Substitutions in a nanobody against an Lrp/AsnC family regulator

The target is an Lrp/AsnC family transcriptional regulator from an unclassified Chryseobacterium.

Target sequence: MTVFAQIQLKEHQQKALLSFMNEASKISEVMECYHMTGAFDILLKVCVKDMEEYTAVISNKLSNLPFVGTIQSVFVLTEAKRELGYDIQ

Starting nanobody, numbered sequentially along the chain: QVQLVESGGGLVQPGGSLRLSCAASGSLSDDTLHGWYRQAPGKQRELVAHIFAGVVTYYADSVKGRFTISRDNAKNTVYLQMNSLKPEDTAVYYCNEDRLLVVRKGRYVGGGGESWGQGTQVTVSS

Backbone model:
């Protein structure tokens, strides 16, 4: 199960950004950590077994990262989409 | 760098629709962020919408429910569908591509910088 976490930081200094990215990259469930230039500061690609494991990652790991402000989750349903026959462009 | 060419702008009446296209000279990758920005006369450029990995979207509050960003990897094109247009949507619309800096398996990868199109004028007036 892949989840994208869109994160706004409480502080936007380069030091805060690098501190966050360094600590986030140490989390085993976090596969990729992106620095964004749009509406959010950070995007995390998180891989977990299920929603219970994701909830634990948020509560025990992501919420403890330095300067974390808001987190919005986007869930990827790739295999269900293919079985439903959605038009993929 | 990648070249971006916007099209689909024009003059439209209030309540009308337009579809903007942004054709990229290279393949769209999963680690690039694409966005539409707009700049009205005398104002700063503002983010309208962005899309990452074809599924992670953001919309400015002023356009939520009216605009839809999408991407077609086969055509290397990013779209902005604009419905229920208002006079305040009048602006030059710019396509943006940002190859994001990523940390993967403890390594910094990517970070190729931003590319901007030249802009397309959207005018909403009777």
């Amino acid at each position: 199960m892949t989840v994208f976490a869109q994160i706004q930081l409480k502080e936007h200094q380069q030091k805060a950004l690098l501190s966050f990215m360094n600590e986030a990259s140490k989390i085993s469930e976090v596969m990729e950590c992106y620095h964004m230039t749009g509406a959010f500061d950070i995007l995390l690609k998180v891989c977990v077994k299920d929603m219970e494991e994701y909830t634990a990652v948020i509560s025990n790991k992501l919420s403890n990262l330095p300067f974390v402000g808001t987190i919005q989750s986007v869930f990827v349903l790739t295999e269900a989409k293919r079985e439903l026959g959605y038009d993929i462009q | 760098q990648v070249q971006l060419v916007e099209s689909g702008g024009g003059l439209v009446q209030p309540g009308g629709s337009l579809r903007l296209s942004c054709a990229a000279s290279g393949s769209l990758s999963d680690d690039t962020l694409h966005g539409w920005y707009r700049q009205a006369p005398g104002k700063q450029r503002e983010l309208v919408a962005h899309i990452f990995a074809g599924v992670v979207t953001y919309y400015a509050d002023s356009v939520k429910g009216r605009f839809t960003i999408s991407r077609d990897n086969a055509k290397n094109t990013v779209y902005l569908q604009m419905n229920s247009l208002k006079p305040e949507d009048t602006a030059v619309y710019y396509c943006n591509e940002d190859r994001l800096l990523v940390v993967r398996k403890g390594r910094y990868v990517g970070g190729g910088g931003e590319s901007w199109g030249q802009g397309t004028q959207v005018t909403v007036s009777s």

Every structure and outcome here comes from a predictive model, and none rests on a binding measurement.

Round 1. The nanobody's Leu33, in CDR1, packs against target Met36. What does L33R do?

Prediction: The variant is expected to be a weaker binder, and the model cannot place it reliably. A long, charged arginine probably makes a poor partner for the nonpolar methionine. The starting sequence remains the working design.

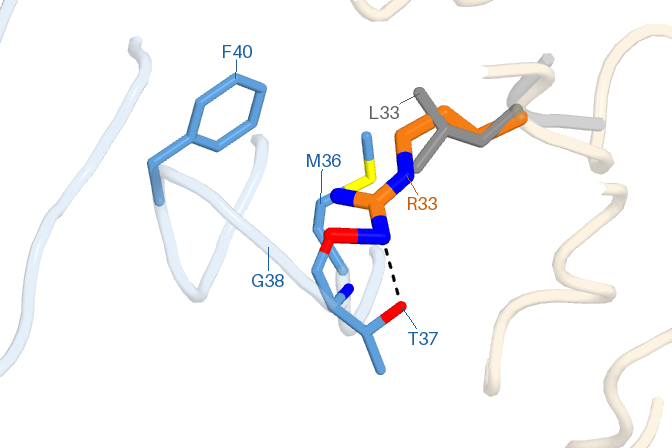
L33R near target Met36, Thr37, Gly38 and Phe40, with the old side chain gray, the new one orange and target residues blue. Here and below, any dashes link polar atoms that lie close in one sampled model; the discussion ignores those that don't recur across predictions.

Round 2. Val109, in CDR3, makes no lasting contact with the target. How does V109T fare?

Prediction: Predicted binding is much stronger, and V109T enters the working design. Thr109 makes no lasting contact either, but Leu101 and Tyr108 now pack against target Met21 and Val103 against target Cys33, while Val102 leaves target Glu32. The effect seems indirect, perhaps a resettling of CDR3.

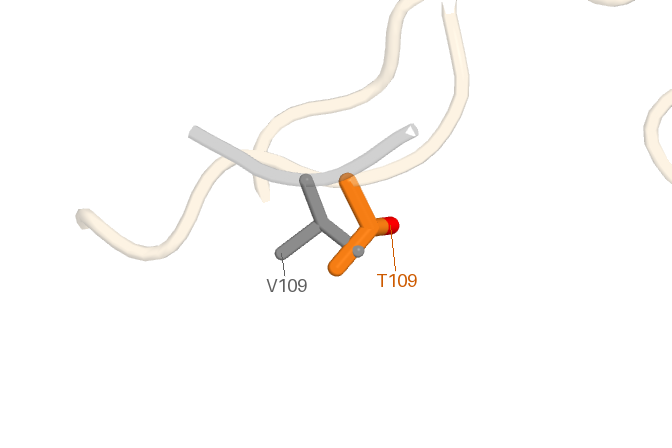
V109T, with no target residue close enough to draw.

Round 3. Asp98, in CDR3, hydrogen-bonds to Thr37 in a target loop. What follows from D98E?

Prediction: The calculation favors it, and it is carried forward. Glu98 hydrogen-bonds to both the side chain and backbone of Thr37 and packs against it. The extra methylene probably gives the same charged group a better reach.

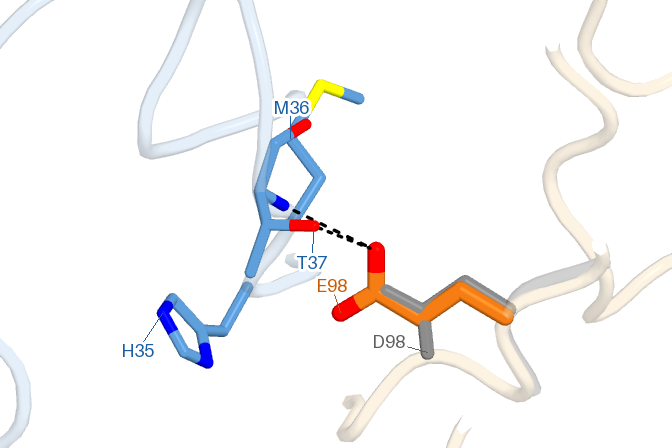
D98E beside target His35, Met36 and Thr37.

Round 4. Lys105, in CDR3, has no steady partner on the target. Does K105G matter?

Prediction: Predicted binding is about the same. Gly105 only grazes target Met31, and the lysine side chain apparently contributes little. The working design keeps Lys105.

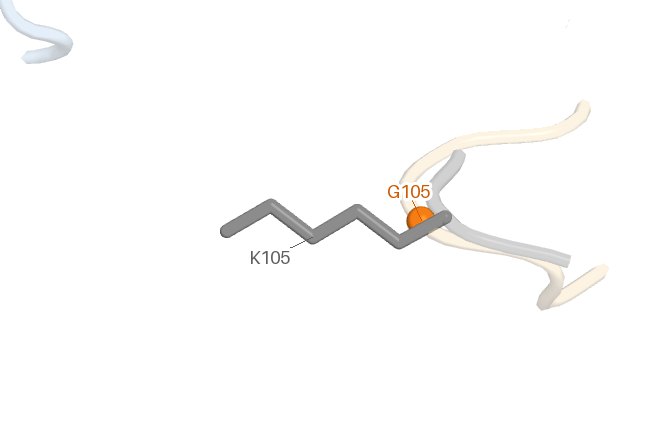
K105G, with no target residue in drawing range.

Round 5. In CDR3, Leu100 packs against target Tyr34 and Met36. Leu101 touches target Met21 and forms a backbone hydrogen bond with His35, while Tyr108 touches Met21 and hydrogen-bonds to Asn22. What happens with L100P, L101P and Y108P together?

Prediction: This variant is expected to be a much weaker binder and is discarded. Pro100 retains its partners and Pro101 keeps the His35 bond, but Pro101 loses Met21 and Pro108 loses steady contact altogether. CDR2 also rearranges, giving up its hydrogen bonds to target Gln6. Prolines may distort CDR3, though no single substitution can be blamed.

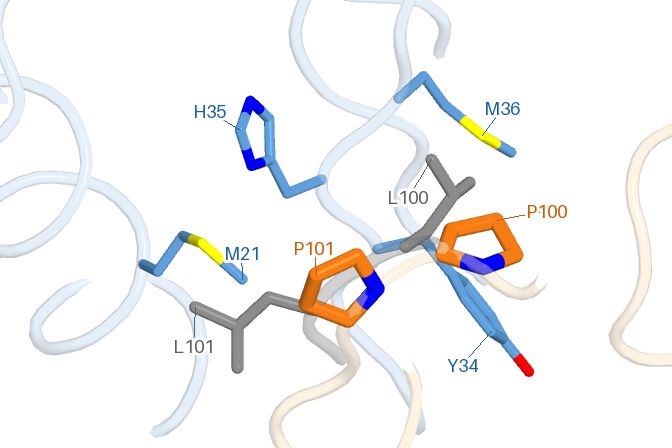
L100P and L101P with target Met21, Tyr34, His35 and Met36.

Round 6. Leu33 rests on target Met36, Gly106 in CDR3 brushes target Ser25, and Tyr108 meets Met21 and Asn22 on the same target helix. What comes of L33S, G106S and Y108T?

Prediction: The set is strongly disfavored by the calculation, which finds no dependable binding arrangement, and it is dropped. Small polar residues at 33 and 108 probably sacrifice packing against the methionines, but the individual effects cannot be separated.

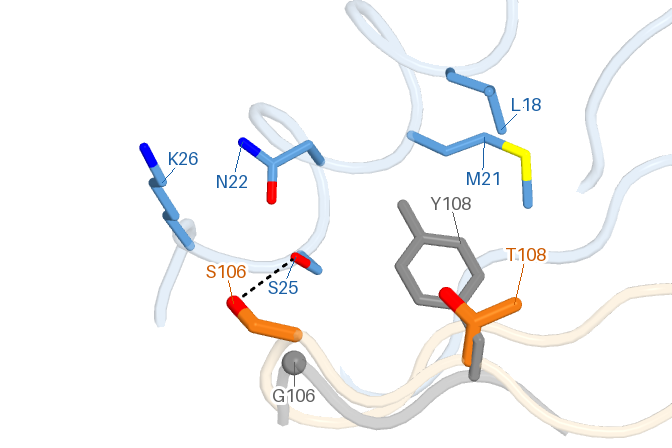
G106S and Y108T near target Leu18, Met21, Asn22, Ser25 and Lys26.

Round 7. Arg107, in CDR3, lacks a steady target contact. What is the effect of R107I?

Prediction: Predicted binding is essentially unchanged, and the working design stays as it is. Ile107 finds no partner either. Elsewhere the nanobody's Val55 comes to touch target Leu84, without evident benefit.

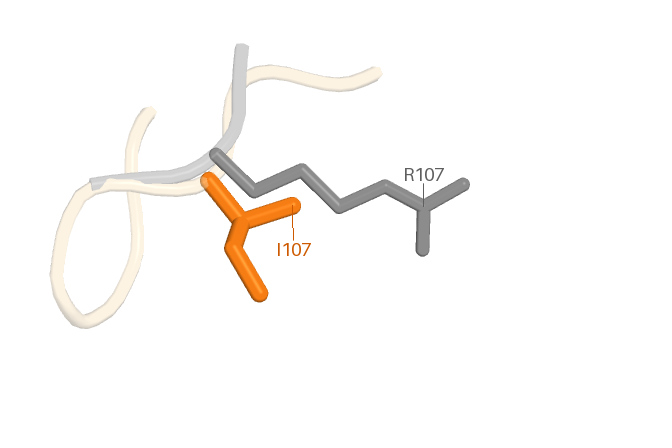
R107I, with no target residue near enough to show.

Round 8. Val103, in CDR3, packs against target Met21, Ser25 and Cys33, and its backbone hydrogen-bonds to that of Cys33. How does V103I compare?

Prediction: Predicted binding is weaker, so valine stays. Ile103 keeps the backbone bond and Met21 but loses its packing against Ser25 and Cys33, and both Leu101 and Tyr108 come off Met21. The space between the target's helix and strand seems too tight for an added carbon.

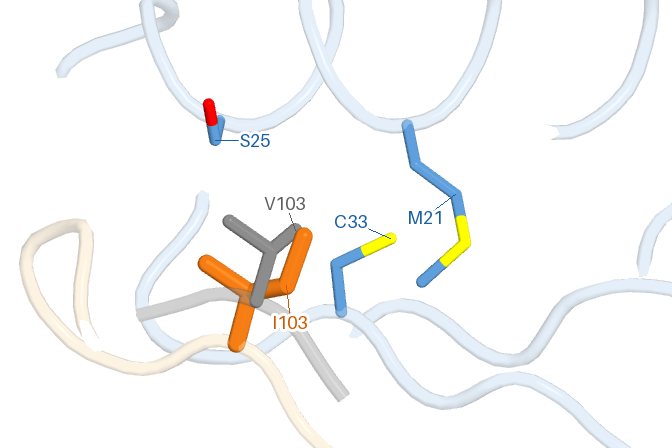
V103I among target Met21, Ser25 and Cys33.

Round 9. Asp30, in CDR1, does not steadily touch the target. What does D30T change?

Prediction: The calculation has no clear preference, and the substitution is not adopted here. Thr30 also lacks a lasting contact, which may be why removing the charge matters little.

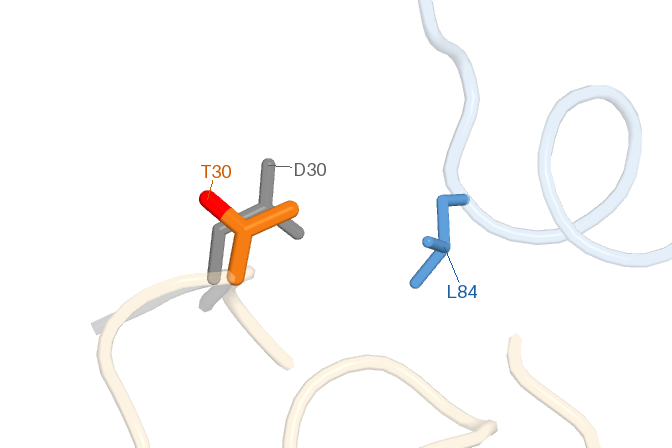
D30T with target Leu84.

Round 10. Asp31, in CDR1, grazes target Tyr34. Arg104, in CDR3, forms a salt bridge with target Glu32 and a hydrogen bond with Tyr34, and Tyr108 engages target Met21 and Asn22. How do D31N, R104Y and Y108N fare together?

Prediction: Predicted binding is far weaker, with no trustworthy placement, and the working design is unchanged. Tyrosine cannot form the salt bridge and asparagine offers Met21 no ring. Either loss could contribute, as could D31N.

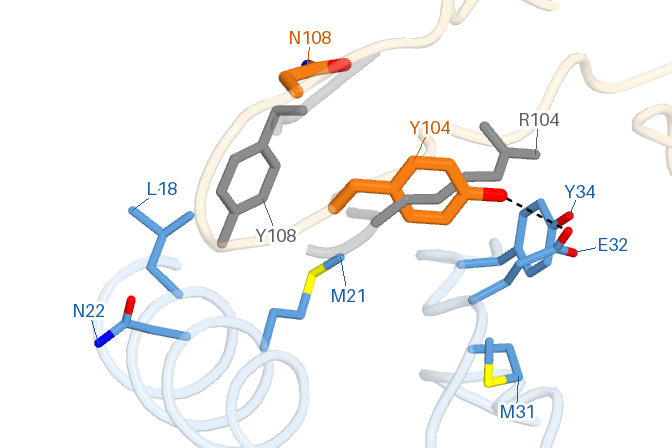
R104Y and Y108N near target Leu18, Met21, Asn22, Met31, Glu32 and Tyr34.

Round 11. Phe52, in CDR2, lies against Tyr34 and Leu43 on the target's strands. What happens with F52N?

Prediction: The calculation strongly disfavors it and cannot settle on a complex, so phenylalanine stays. A small polar amide presumably cannot cover the hydrophobic patch as the ring does.

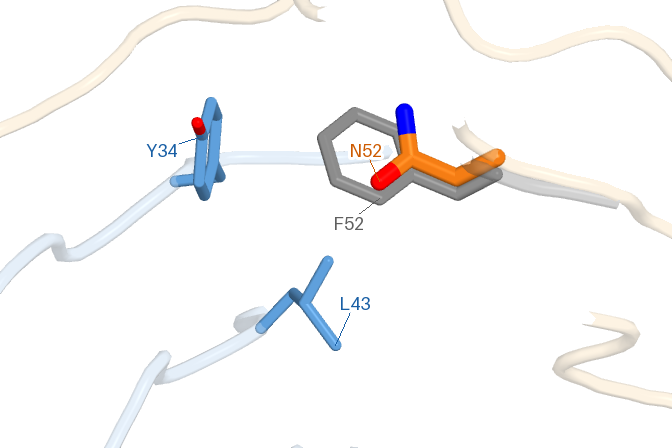
F52N laid onto the earlier design's pose, beside target Tyr34 and Leu43.

Round 12. Asp30 and Thr32 in CDR1 and Arg107 in CDR3 all lack steady target contacts. What is the result of combining D30T, T32V and R107I?

Prediction: The variant is expected to be a stronger binder, and all three substitutions join the working design. None of the new residues touches the target steadily, so their contacts do not explain the gain. D30T and R107I were each about neutral alone, leaving either T32V or the combination as the possible cause.

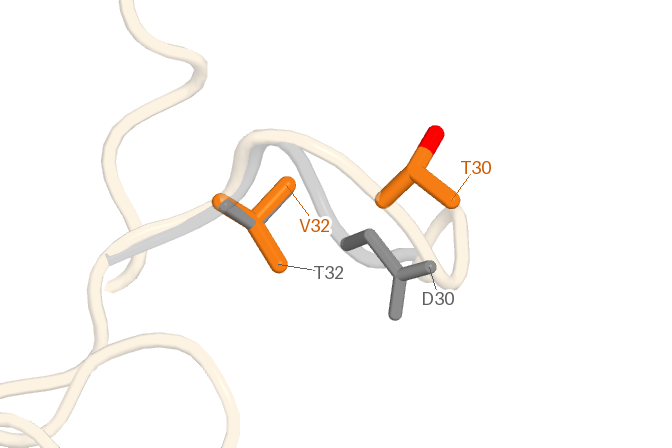
D30T and T32V, with no target residue close enough to draw.

Round 13. Leu100 sits against target Tyr34 and Met36. How does L100Q fare?

Prediction: Predicted binding is much weaker, and the model gives no reliable complex. Glutamine is similar in size, so the likely trouble is a polar amide between an aromatic ring and a methionine. Leucine is retained.

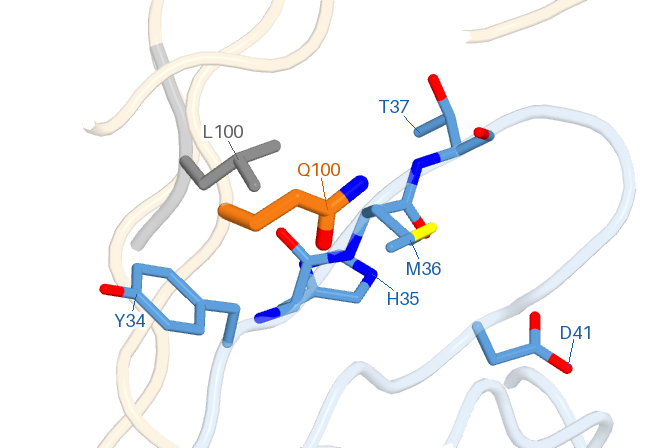
L100Q laid onto the earlier design's pose, near target Tyr34, His35, Met36, Thr37 and Asp41.

Round 14. Tyr108 packs against target Met21 and hydrogen-bonds to the side chain and backbone of Asn22. What does Y108P do by itself?

Prediction: It is disfavored by the calculation and left out. Pro108 holds no steady contact, and Val103 loses its packing against target Met21, Ser25 and Cys33. The tyrosine appears both to grip the helix and to help seat Val103.

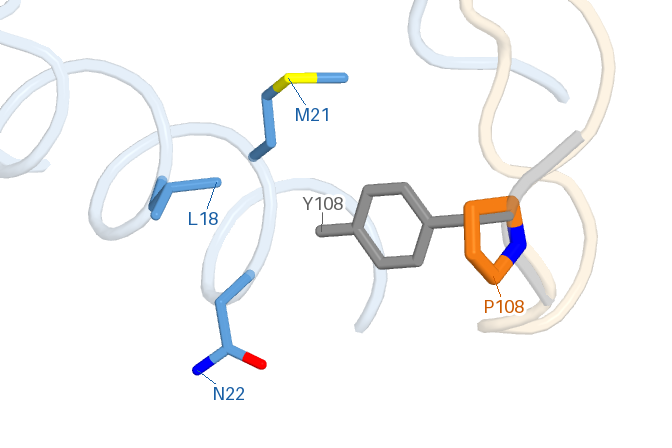
Y108P near target Leu18, Met21 and Asn22.

Round 15. Asp31 now packs against and hydrogen-bonds to target Tyr34. Val56, in CDR2, touches target Phe4 and Gln6, and Glu98 packs against target Met36 and Thr37 while hydrogen-bonding to the latter. What follows from D31G, V56I and E98S?

Prediction: A much weaker binder is expected, with no credible placement, and the set is rejected. Glycine removes a hydrogen-bonding side chain, serine may fall short of Thr37, and isoleucine may crowd its neighbors. Their shares are unknown.

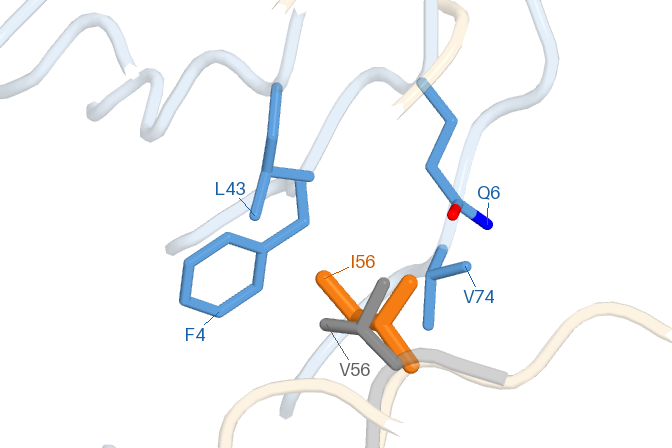
V56I laid onto the earlier design's pose, with target Phe4, Gln6, Leu43 and Val74.

Round 16. Leu100 still packs against target Tyr34 and Met36. What about L100S?

Prediction: Predicted binding is far weaker, and the model cannot position the variant with confidence, so leucine stays. Serine and glutamine differ in size but are both polar, suggesting that this site needs nonpolar surface. Proline kept these contacts in round 5, although that variant was also strongly disfavored.

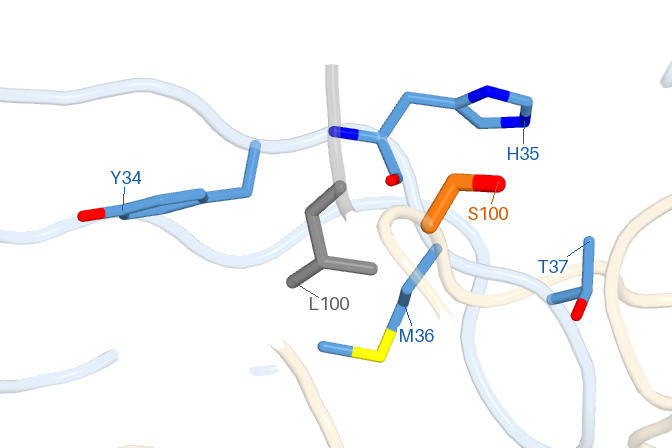
L100S laid onto the earlier design's pose, beside target Tyr34, His35, Met36 and Thr37.

The best design overall is the working design from round 12, carrying D30T, T32V, D98E, R107I and V109T. Its interface is modelled with confidence, and its predicted binding is much stronger than that of the start.

Final sequence: QVQLVESGGGLVQPGGSLRLSCAASGSLSTDVLHGWYRQAPGKQRELVAHIFAGVVTYYADSVKGRFTISRDNAKNTVYLQMNSLKPEDTAVYYCNEERLLVVRKGIYTGGGGESWGQGTQVTVSS

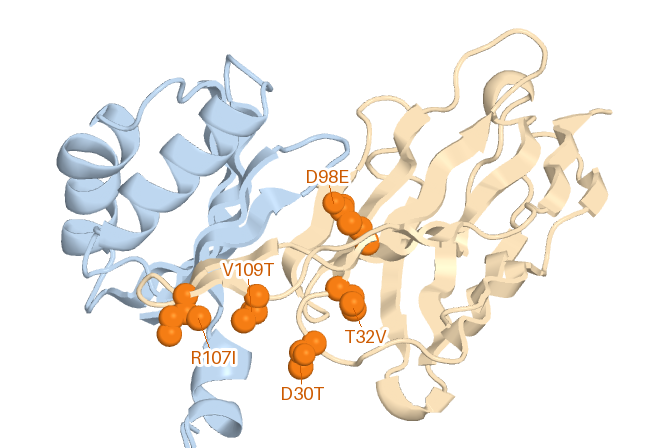
The whole final complex, with the target pale blue, the nanobody pale orange and side chains that differ from the start as orange spheres.

Against this target, the predictions favor hydrophobic cover for Tyr34, Met36 and Leu43, supplied by the nanobody's Leu33, Phe52 and Leu100. They favor a snug valine at 103 and a tyrosine at 108 against the helix bearing Met21 and Asn22, and glutamate over aspartate at 98 to reach target Thr37.

The favored design also keeps backbone bonds from Leu101 and Val103 to target His35 and Cys33, the Arg104 salt bridge to target Glu32, and CDR2 contacts with target Phe4, Gln6, Ala39 and Phe40, though these were not tested in isolation. Loop positions without direct contacts can matter too, as threonine at 109 shows.

The predictions argue against arginine at 33, polar replacements at 52 and 100, extra bulk at 103 and proline at 108.